Tuning a minibinder against a Rhizobium mongolense protein

The target is the phage ABA sandwich domain-containing protein from Rhizobium mongolense.

Target sequence: MTLEEIIQRLESATGPDRTLDVEIALAVGYQRRAANSADTEQRVVWIRPDGSLPQKIPFFTAAVDDALALVMRIAPDKSGGFSWESGVGSAKLGESQYVQSVTPAIALCIAALKHKAYTGT

Starting binder sequence: MESEGFRITARVDPEKKLIILKVYSKKHGGIELDFEFMGNSTLEEAKEFVEFHFKQLQKRTGIPKEELEEALEEAFEKLKEAFEEYEELEQ

Backbone model:
């Protein structure tokens, strides 16, 4: 899935989406490997961009802390913030336009990935 | 008077490098606005973000303009204190 396709799906999302979490992880440098076939009760092994092995990929679209970590990894030099009021999340990175979504986690994901697309990182 | 108005708090989370502002009003239907700012944000950027959301709040709720302006002024003071605290901790 292209970065543009991921952004478009996030913009139309109505809630957390684990398939989008997987696609976000792949887009930002997570690697997916098949489990060792000799021990093959494990389905998939994930490798973070720094080479470490998480138990599972982050819940980018569901958890604000995971979405914020994504922002800090993709745009470490950008300022910004987010807010939440019932039914609406909002985010802004630097001089970008405000991003609004059903939750602040999804708003942060959109803002981060648009920054990545703009900078080509 | 103000006992039923807005309750505004700010704090620093140095581990997450965040500056956090919480705005709550039971009087106006249980309004709760949470703001979190990355520590490399400027006070001016944070003020602008909070003001934007207070203007949105004014449009949709009809809360008296004067009451919102007082709350916003308190929010700005709390933000200034929190940003100063963050800068000291970063030293």
């Amino acid at each position: 899935m292209t970065l543009e396709e991921i952004i478009q799906r996030l913009e139309s999302a109505t809630g957390p989406d684990r398939t989008l979490d997987v696609e976000i992880a792949l887009a930002v440098g997570y690697q997916r490997r098949a489990a060792n076939s000799a021990d093959t009760e494990q389905r998939v092994v994930w490798i973070r961009p720094d080479g470490s092995l998480p138990q599972k990929i982050p819940f980018f679209t569901a958890a604000v802390d995971d979405a914020l970590a994504l922002v800090m990894r993709i745009a470490p030099d950008k300022s910004g913030g987010f807010s939440w009021e019932s039914g609406v999340g909002s985010a802004k990175l630097g001089e970008s336009q405000y991003v609004q979504s059903v939750t602040p986690a999804i708003a942060l994901c959109i803002a981060a990935l648009k920054h990545k697309a703009y900078t080509g990182t | 008077m103000e006992s039923e108005g807005f309750r505004i708090t700010a704090r620093v989370d140095p581990e997450k490098k965040l500056i956090i502002l919480k705005v709550y009003s039971k009087k106006h239907g249980g309004i709760e606005l949470d703001f979190e700012f990355m520590g490399n944000s400027t006070l001016e950027e944070a003020k602008e973000f909070v003001e934007f959301h207070f203007k949105q709040l004014q449009k949709r709720t009809g809360i008296p303009k004067e009451e919102l302006e007082e709350a916003l002024e308190e929010a700005f003071e709390k933000l200034k204190e929190a940003f100063e605290e963050y800068e000291e901790l970063e030293q």

All structures and binding effects here are computed, and confirming them would take experiments.

1. Weaker or stronger: the binder with Phe49Glu? Result: predicted weaker. In the starting design, our first template, Phe49 sits on the binder's first helix and rests against the target's Gly81, Phe82 and Tyr98. With glutamate there, no reliable binding arrangement emerges, probably because a charge suits this uncharged patch poorly. The template is replaced only when a mutant improves on it.

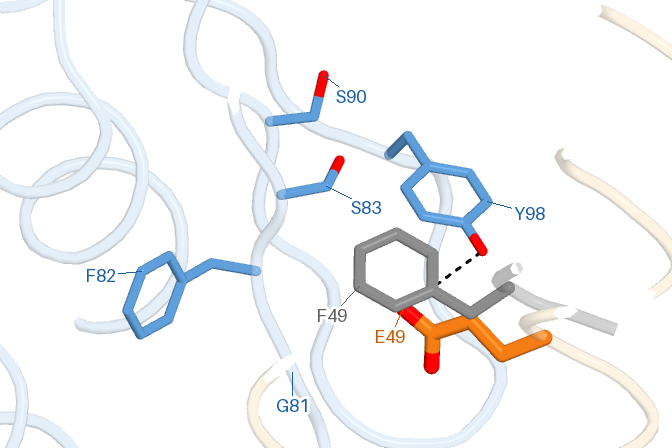
Phe49Glu, with the old side chain in gray, the new one in orange, and target residues including Gly81, Phe82 and Tyr98 in blue. Each close-up shows one of several predicted models, with close polar atoms joined by dashes; the text follows the consensus of the predictions, so the two can differ.

2. Which bin fits Phe49Asn plus Phe52Gln: stronger binder, weaker binder, or no change? Result: weaker binder, as modelled. Both helix rings touch the target's Tyr98 in the template, and the mutant cannot be placed with confidence. Small polar amides seem poor substitutes for this aromatic pair.

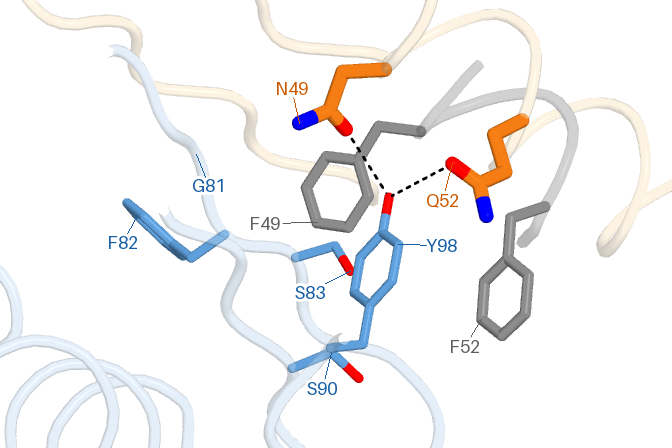
Phe49Asn and Phe52Gln, with target residues including Phe82 and Tyr98.

3. Does Met38Phe weaken binding? Result: no, it is predicted to strengthen it. On the binder's third strand, Met38 touches the target's Leu68, Val71, Ser79 and Gly80. Phenylalanine keeps these contacts and the backbone hydrogen bond to Gly80, and also reaches Gly81, Phe82 and Leu93. The ring probably fills this largely nonpolar site better, although binder Leu18 loses touch with target Leu68. This mutant becomes the template.

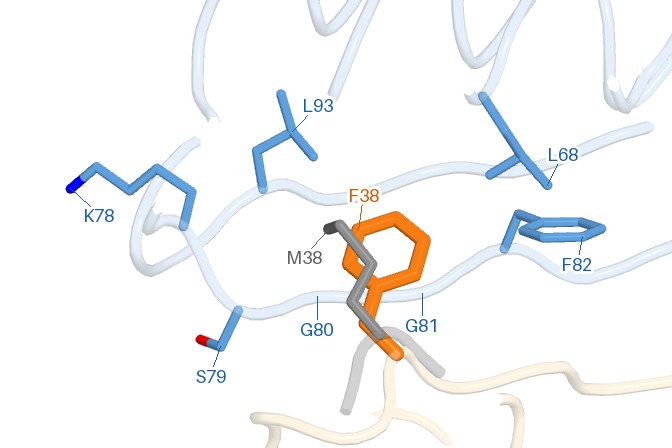
Met38Phe among target residues including Leu68, Phe82 and Leu93.

4. Is the binder weaker or stronger with Glu36Ile and Asn40Leu? Result: computed to be weaker. In the template, Glu36 on the third strand pairs its backbone with target Phe82, while loop residue Asn40 hydrogen-bonds to the target backbone at Asp77 and Lys78. The mutant's placement is uncertain, and either nonpolar replacement could be responsible.

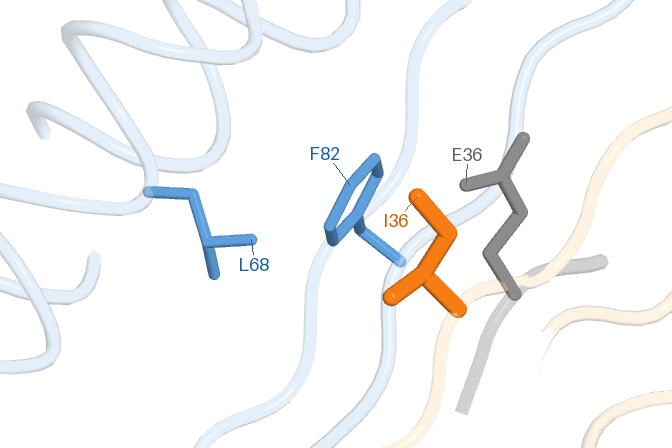
Glu36Ile beside target Leu68 and Phe82.

5. Where does Phe52Tyr belong: stronger binder, weaker binder, or no change? Result: a predicted weaker binder. Either ring lies against target Tyr98, and the added hydroxyl gains no partner. The contacts do not explain the decline.

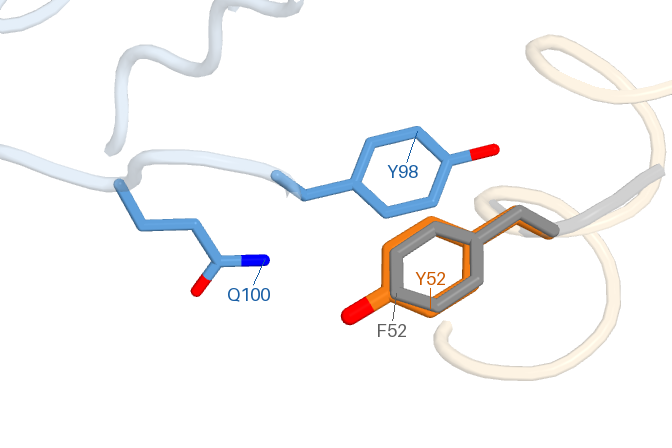
Phe52Tyr with target Tyr98 and Gln100.

6. Does Arg60Leu weaken binding? Result: yes, in the prediction it does. Arg60, on the binder's first helix, forms a salt bridge with target Glu85. Leucine cannot pair with that charge, which may be why the mutant finds no convincing fit.

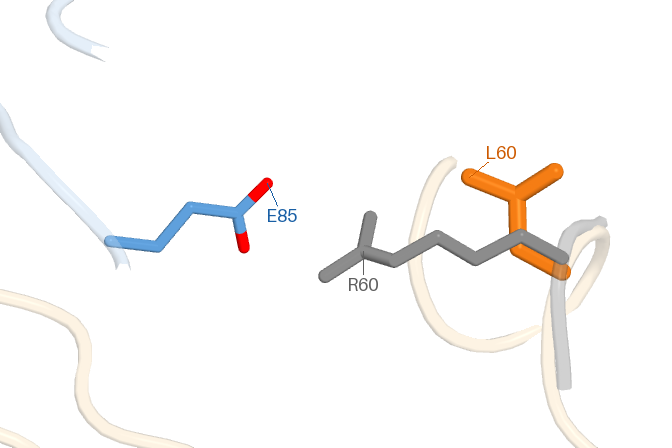
Arg60Leu near target Glu85.

7. Weaker or stronger: the binder with His53Lys? Result: predicted far stronger. His53, also on the first helix, hydrogen-bonds to the target's Ser83 and Ser90 and touches Tyr98. Of these, lysine keeps only the Ser90 bond, but it adds a salt bridge to Glu85. Its length and positive charge appear well suited to that acidic side chain. The template now carries Phe38 and Lys53.

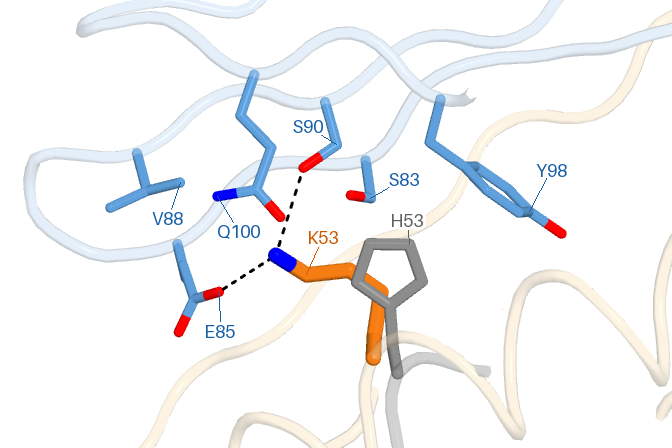
His53Lys with target residues including Ser83, Glu85 and Ser90.

8. Do Phe38Ile and Lys53Gly together give a stronger binder, a weaker binder, or no change? Result: a far weaker binder, as computed. Ile38 keeps the backbone bond but nestles only against target Met72 and Gly80, and Gly53 makes no lasting contact. Binder Leu33 and Gln56 also let go of target Glu85 and Gln100, respectively, though binder Leu18 regains target Leu68. Both changes plausibly contribute.

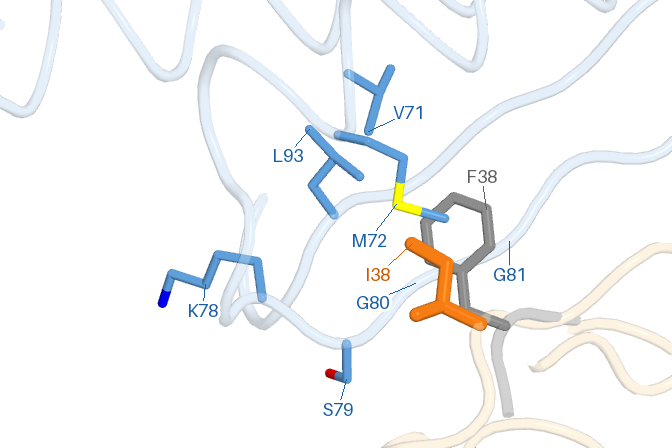
Phe38Ile with target residues including Val71, Met72 and Gly80.

9. Does Glu45Ile weaken binding? Result: yes, it is expected to. Glu45, on the binder's first helix, hydrogen-bonds to target Ser79, whereas isoleucine only grazes Ser79, Gly80 and Gly94. Nearby contacts shuffle, with binder Ser41 and Thr42 engaging Ser79 as Phe38 and Asn40 release it. The new contacts apparently fail to make up for those lost.

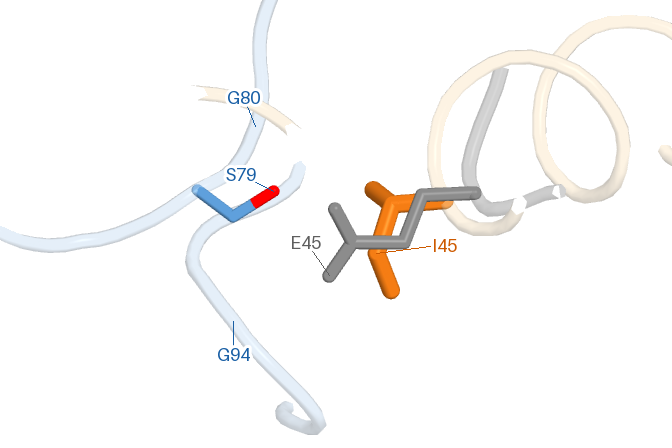
Glu45Ile near target Ser79, Gly80 and Gly94.

10. Is the Glu32Gln binder weaker or stronger? Result: neither, by prediction. On the binder's third strand, either side chain merely brushes the target's Trp84, Glu85 and Ser86, so the charge seems to matter little. The template keeps Glu32.

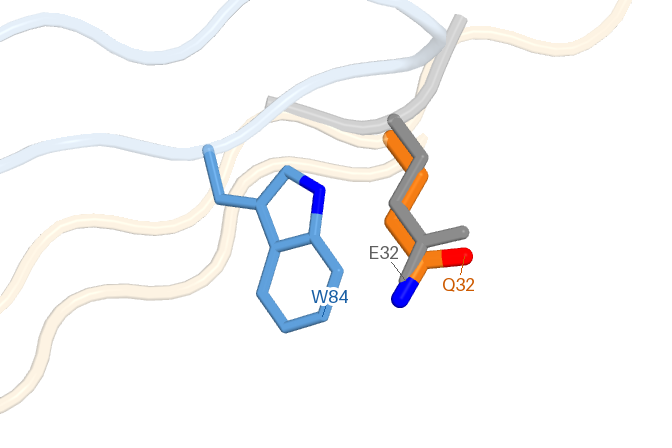
Glu32Gln beside target Trp84.

11. Which bin fits Phe52Tyr now that the template has Lys53: stronger binder, weaker binder, or no change? Result: no appreciable change is predicted. Tyrosine again simply preserves the contact with target Tyr98, leaving it unclear why the earlier penalty disappears. The change is not adopted here.

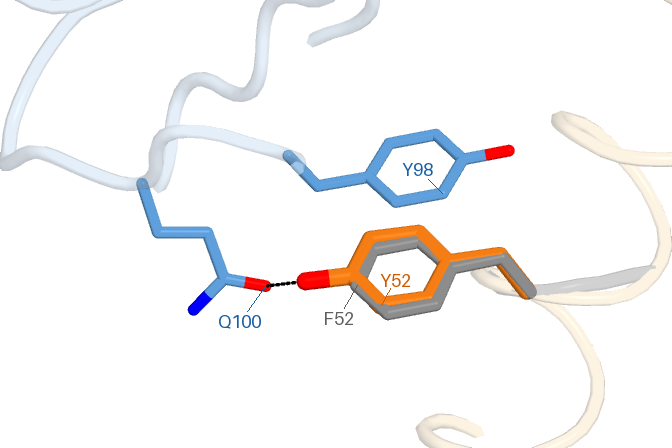
Phe52Tyr alongside target Tyr98 and Gln100.

12. Do Leu33Ile and Phe38Ala weaken binding? Result: yes, modelled binding falls sharply. On the third strand, Ile33 touches target Glu85 just as leucine does. Ala38 keeps the backbone bond to target Gly80 but loses all the ring's packing, and the salt bridge from binder Lys16 to target Asp65 goes too. The missing ring is a plausible cause, though neither change is tested alone.

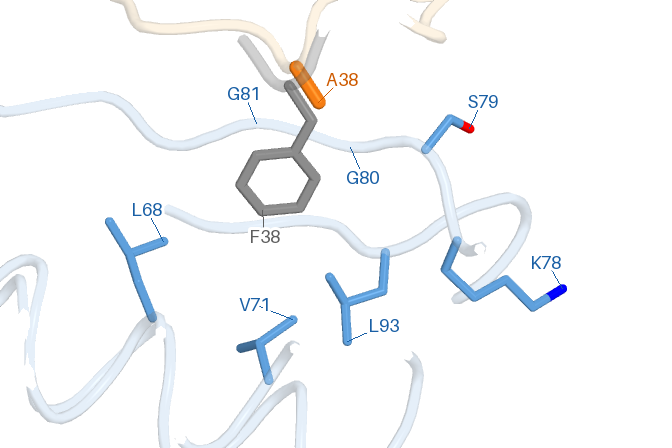
Phe38Ala with target residues including Leu68, Val71 and Leu93.

13. Weaker or stronger: the binder with Glu36Ser and Phe52Tyr? Result: predicted stronger. Ser36 keeps both the backbone pairing and the packing with target Phe82. Tyr52 still lies against target Tyr98 and now hydrogen-bonds to Gln100. Since Phe52Tyr alone makes little difference on this template, the gain seems to need Ser36, either for itself or in combination. Both changes enter the template.

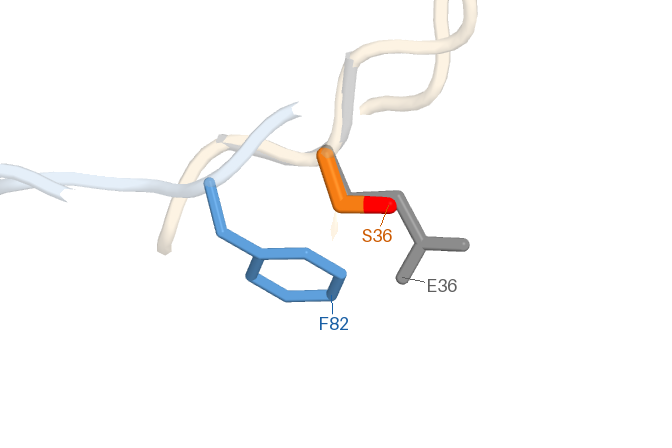
Glu36Ser beside target Phe82.

14. Where does Glu32Gln fall on this new template: stronger binder, weaker binder, or no change? Result: essentially no computed change. Glutamine only skims target Trp84 and Glu85, consistent with a position at the fringe of the interface. Glu32 stays.

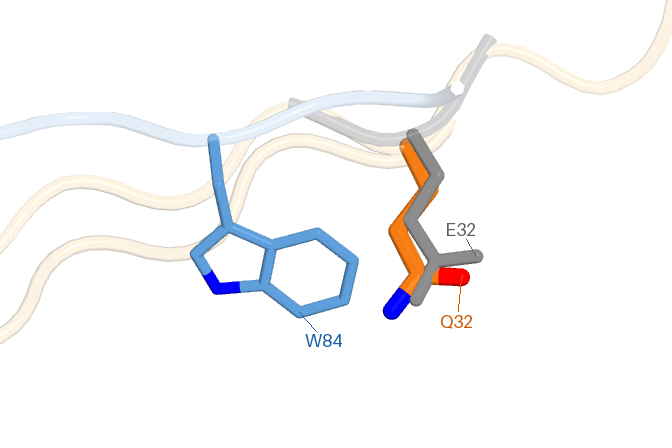
Glu32Gln next to target Trp84.

15. Does Phe38His weaken binding? Result: yes, and the predicted loss is large. The template's Phe38 touches the target's Leu68, Val71, Met72, Leu93 and the stretch from Ser79 to Gly81. Histidine retains only Met72 and the backbone bond to Gly80. A smaller, more polar ring seems unable to satisfy this greasy site.

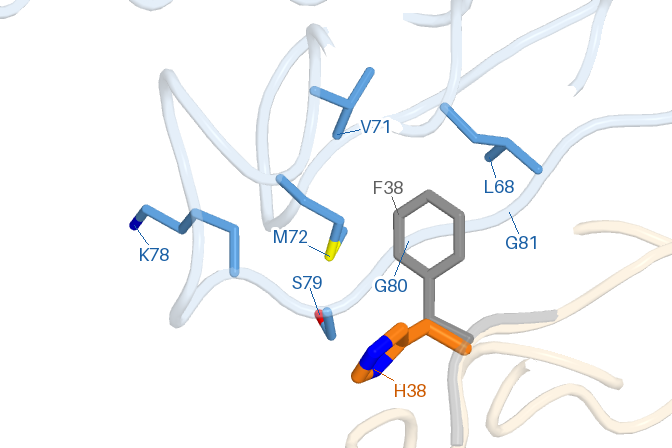
Phe38His among target residues including Leu68, Val71 and Met72.

16. Is the binder weaker or stronger with Asp34Met and Tyr52Asp? Result: weaker, as modelled. Met34, on the third strand, preserves the backbone pairing with target Trp84. Asp52 touches and hydrogen-bonds to target Tyr98, but both it and binder Gln56 now lack a bond to Gln100. Binder Phe49 also loses target Ser90 and Ala91. These losses along the helix may explain the outcome, but cannot be pinned on one change.

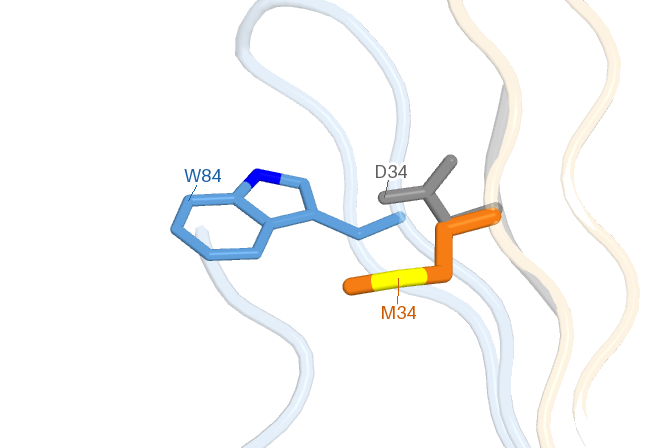
Asp34Met beside target Trp84.

17. Does Phe49Asp give a stronger binder, a weaker binder, or no change? Result: a far weaker binder is predicted. In this template, Phe49 covers the target's Gly81 to Ser83, Ser90 to Lys92, and Tyr98. Aspartate gains a salt bridge to Lys92 and a hydrogen bond to Tyr98, yet gives up most of that coverage. As with glutamate earlier, a charge seems no substitute for a broad ring.

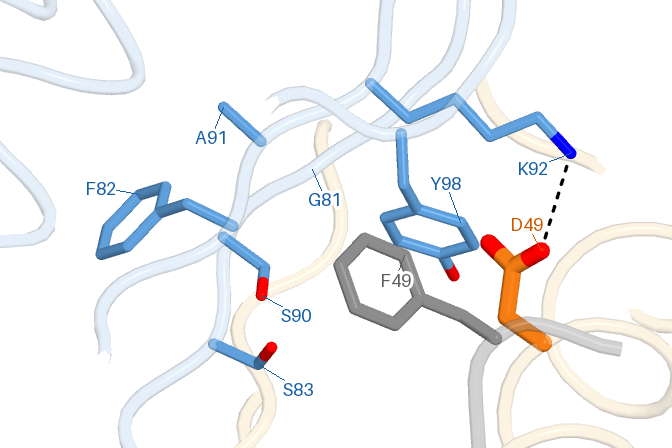
Phe49Asp with target residues including Phe82, Lys92 and Tyr98.

18. Do Phe38Glu and Tyr52Met weaken binding? Result: yes, greatly, according to the prediction. No dependable complex emerges. Glutamate would bring a charge to the nonpolar site around target Leu68, and methionine lacks the hydroxyl that bonds to target Gln100, so both changes may hurt.

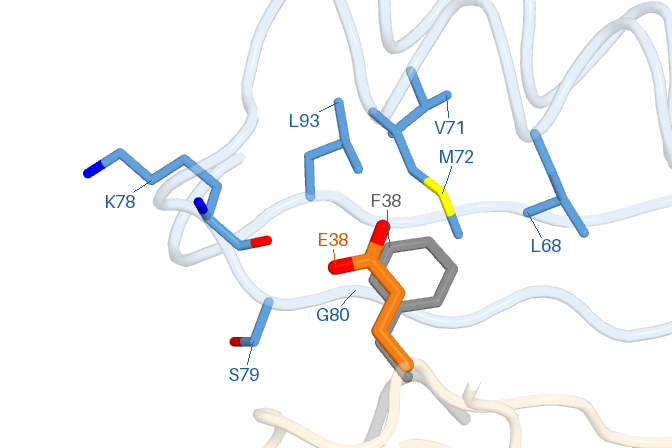
Phe38Glu with target residues including Leu68, Met72 and Leu93.

19. Weaker or stronger: the binder with Leu33Phe? Result: neither, as computed. Both side chains lean on target Glu85. Binder Phe38 picks up a contact with target Phe82, but the extra bulk brings no clear benefit, and Leu33 stays.

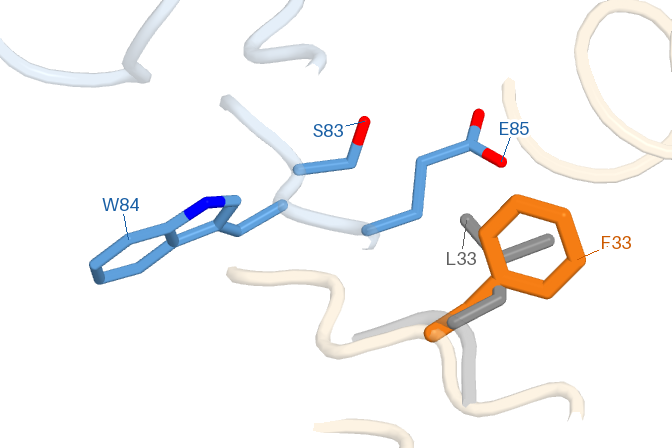
Leu33Phe near target Ser83, Trp84 and Glu85.

The best design overall is mutant 13, which carries Glu36Ser, Met38Phe, Phe52Tyr and His53Lys. It is predicted to bind far better than the starting design, and its interface is modelled with confidence.

Final binder sequence: MESEGFRITARVDPEKKLIILKVYSKKHGGIELDFSFFGNSTLEEAKEFVEYKFKQLQKRTGIPKEELEEALEEAFEKLKEAFEEYEELEQ

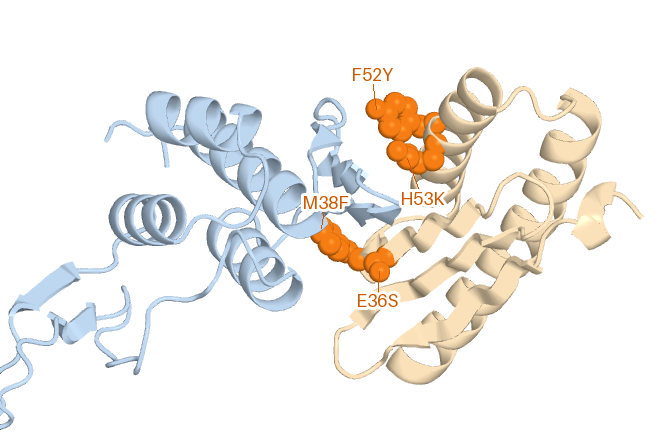
The final complex, with the target in pale blue, the binder in pale orange, and side chains that differ from the start as orange spheres.

The predictions favor a binder that pairs a strand with the target's own, through backbone hydrogen bonds from binder positions 34, 36 and 38 to target Trp84, Phe82 and Gly80. A small serine is enough at 36. Position 38 does best with phenylalanine, which reaches the target's Leu68, Val71, Met72 and Leu93. Phenylalanine is also preferred at binder position 49, where it spreads across the target's strands to Tyr98.

Along the binder's helix, the predictions favor positive Lys53 and Arg60 facing target Glu85, and a hydrogen-bonding Glu45 beside target Ser79. Position 52 suits an aromatic ring against target Tyr98, with tyrosine favored only alongside Ser36. The changes tried alone at binder positions 32 and 33 make little difference. The predictions argue against smaller, polar or charged side chains at 38 and 49, and against trading the polar contacts at 45 and 60 for nonpolar bulk.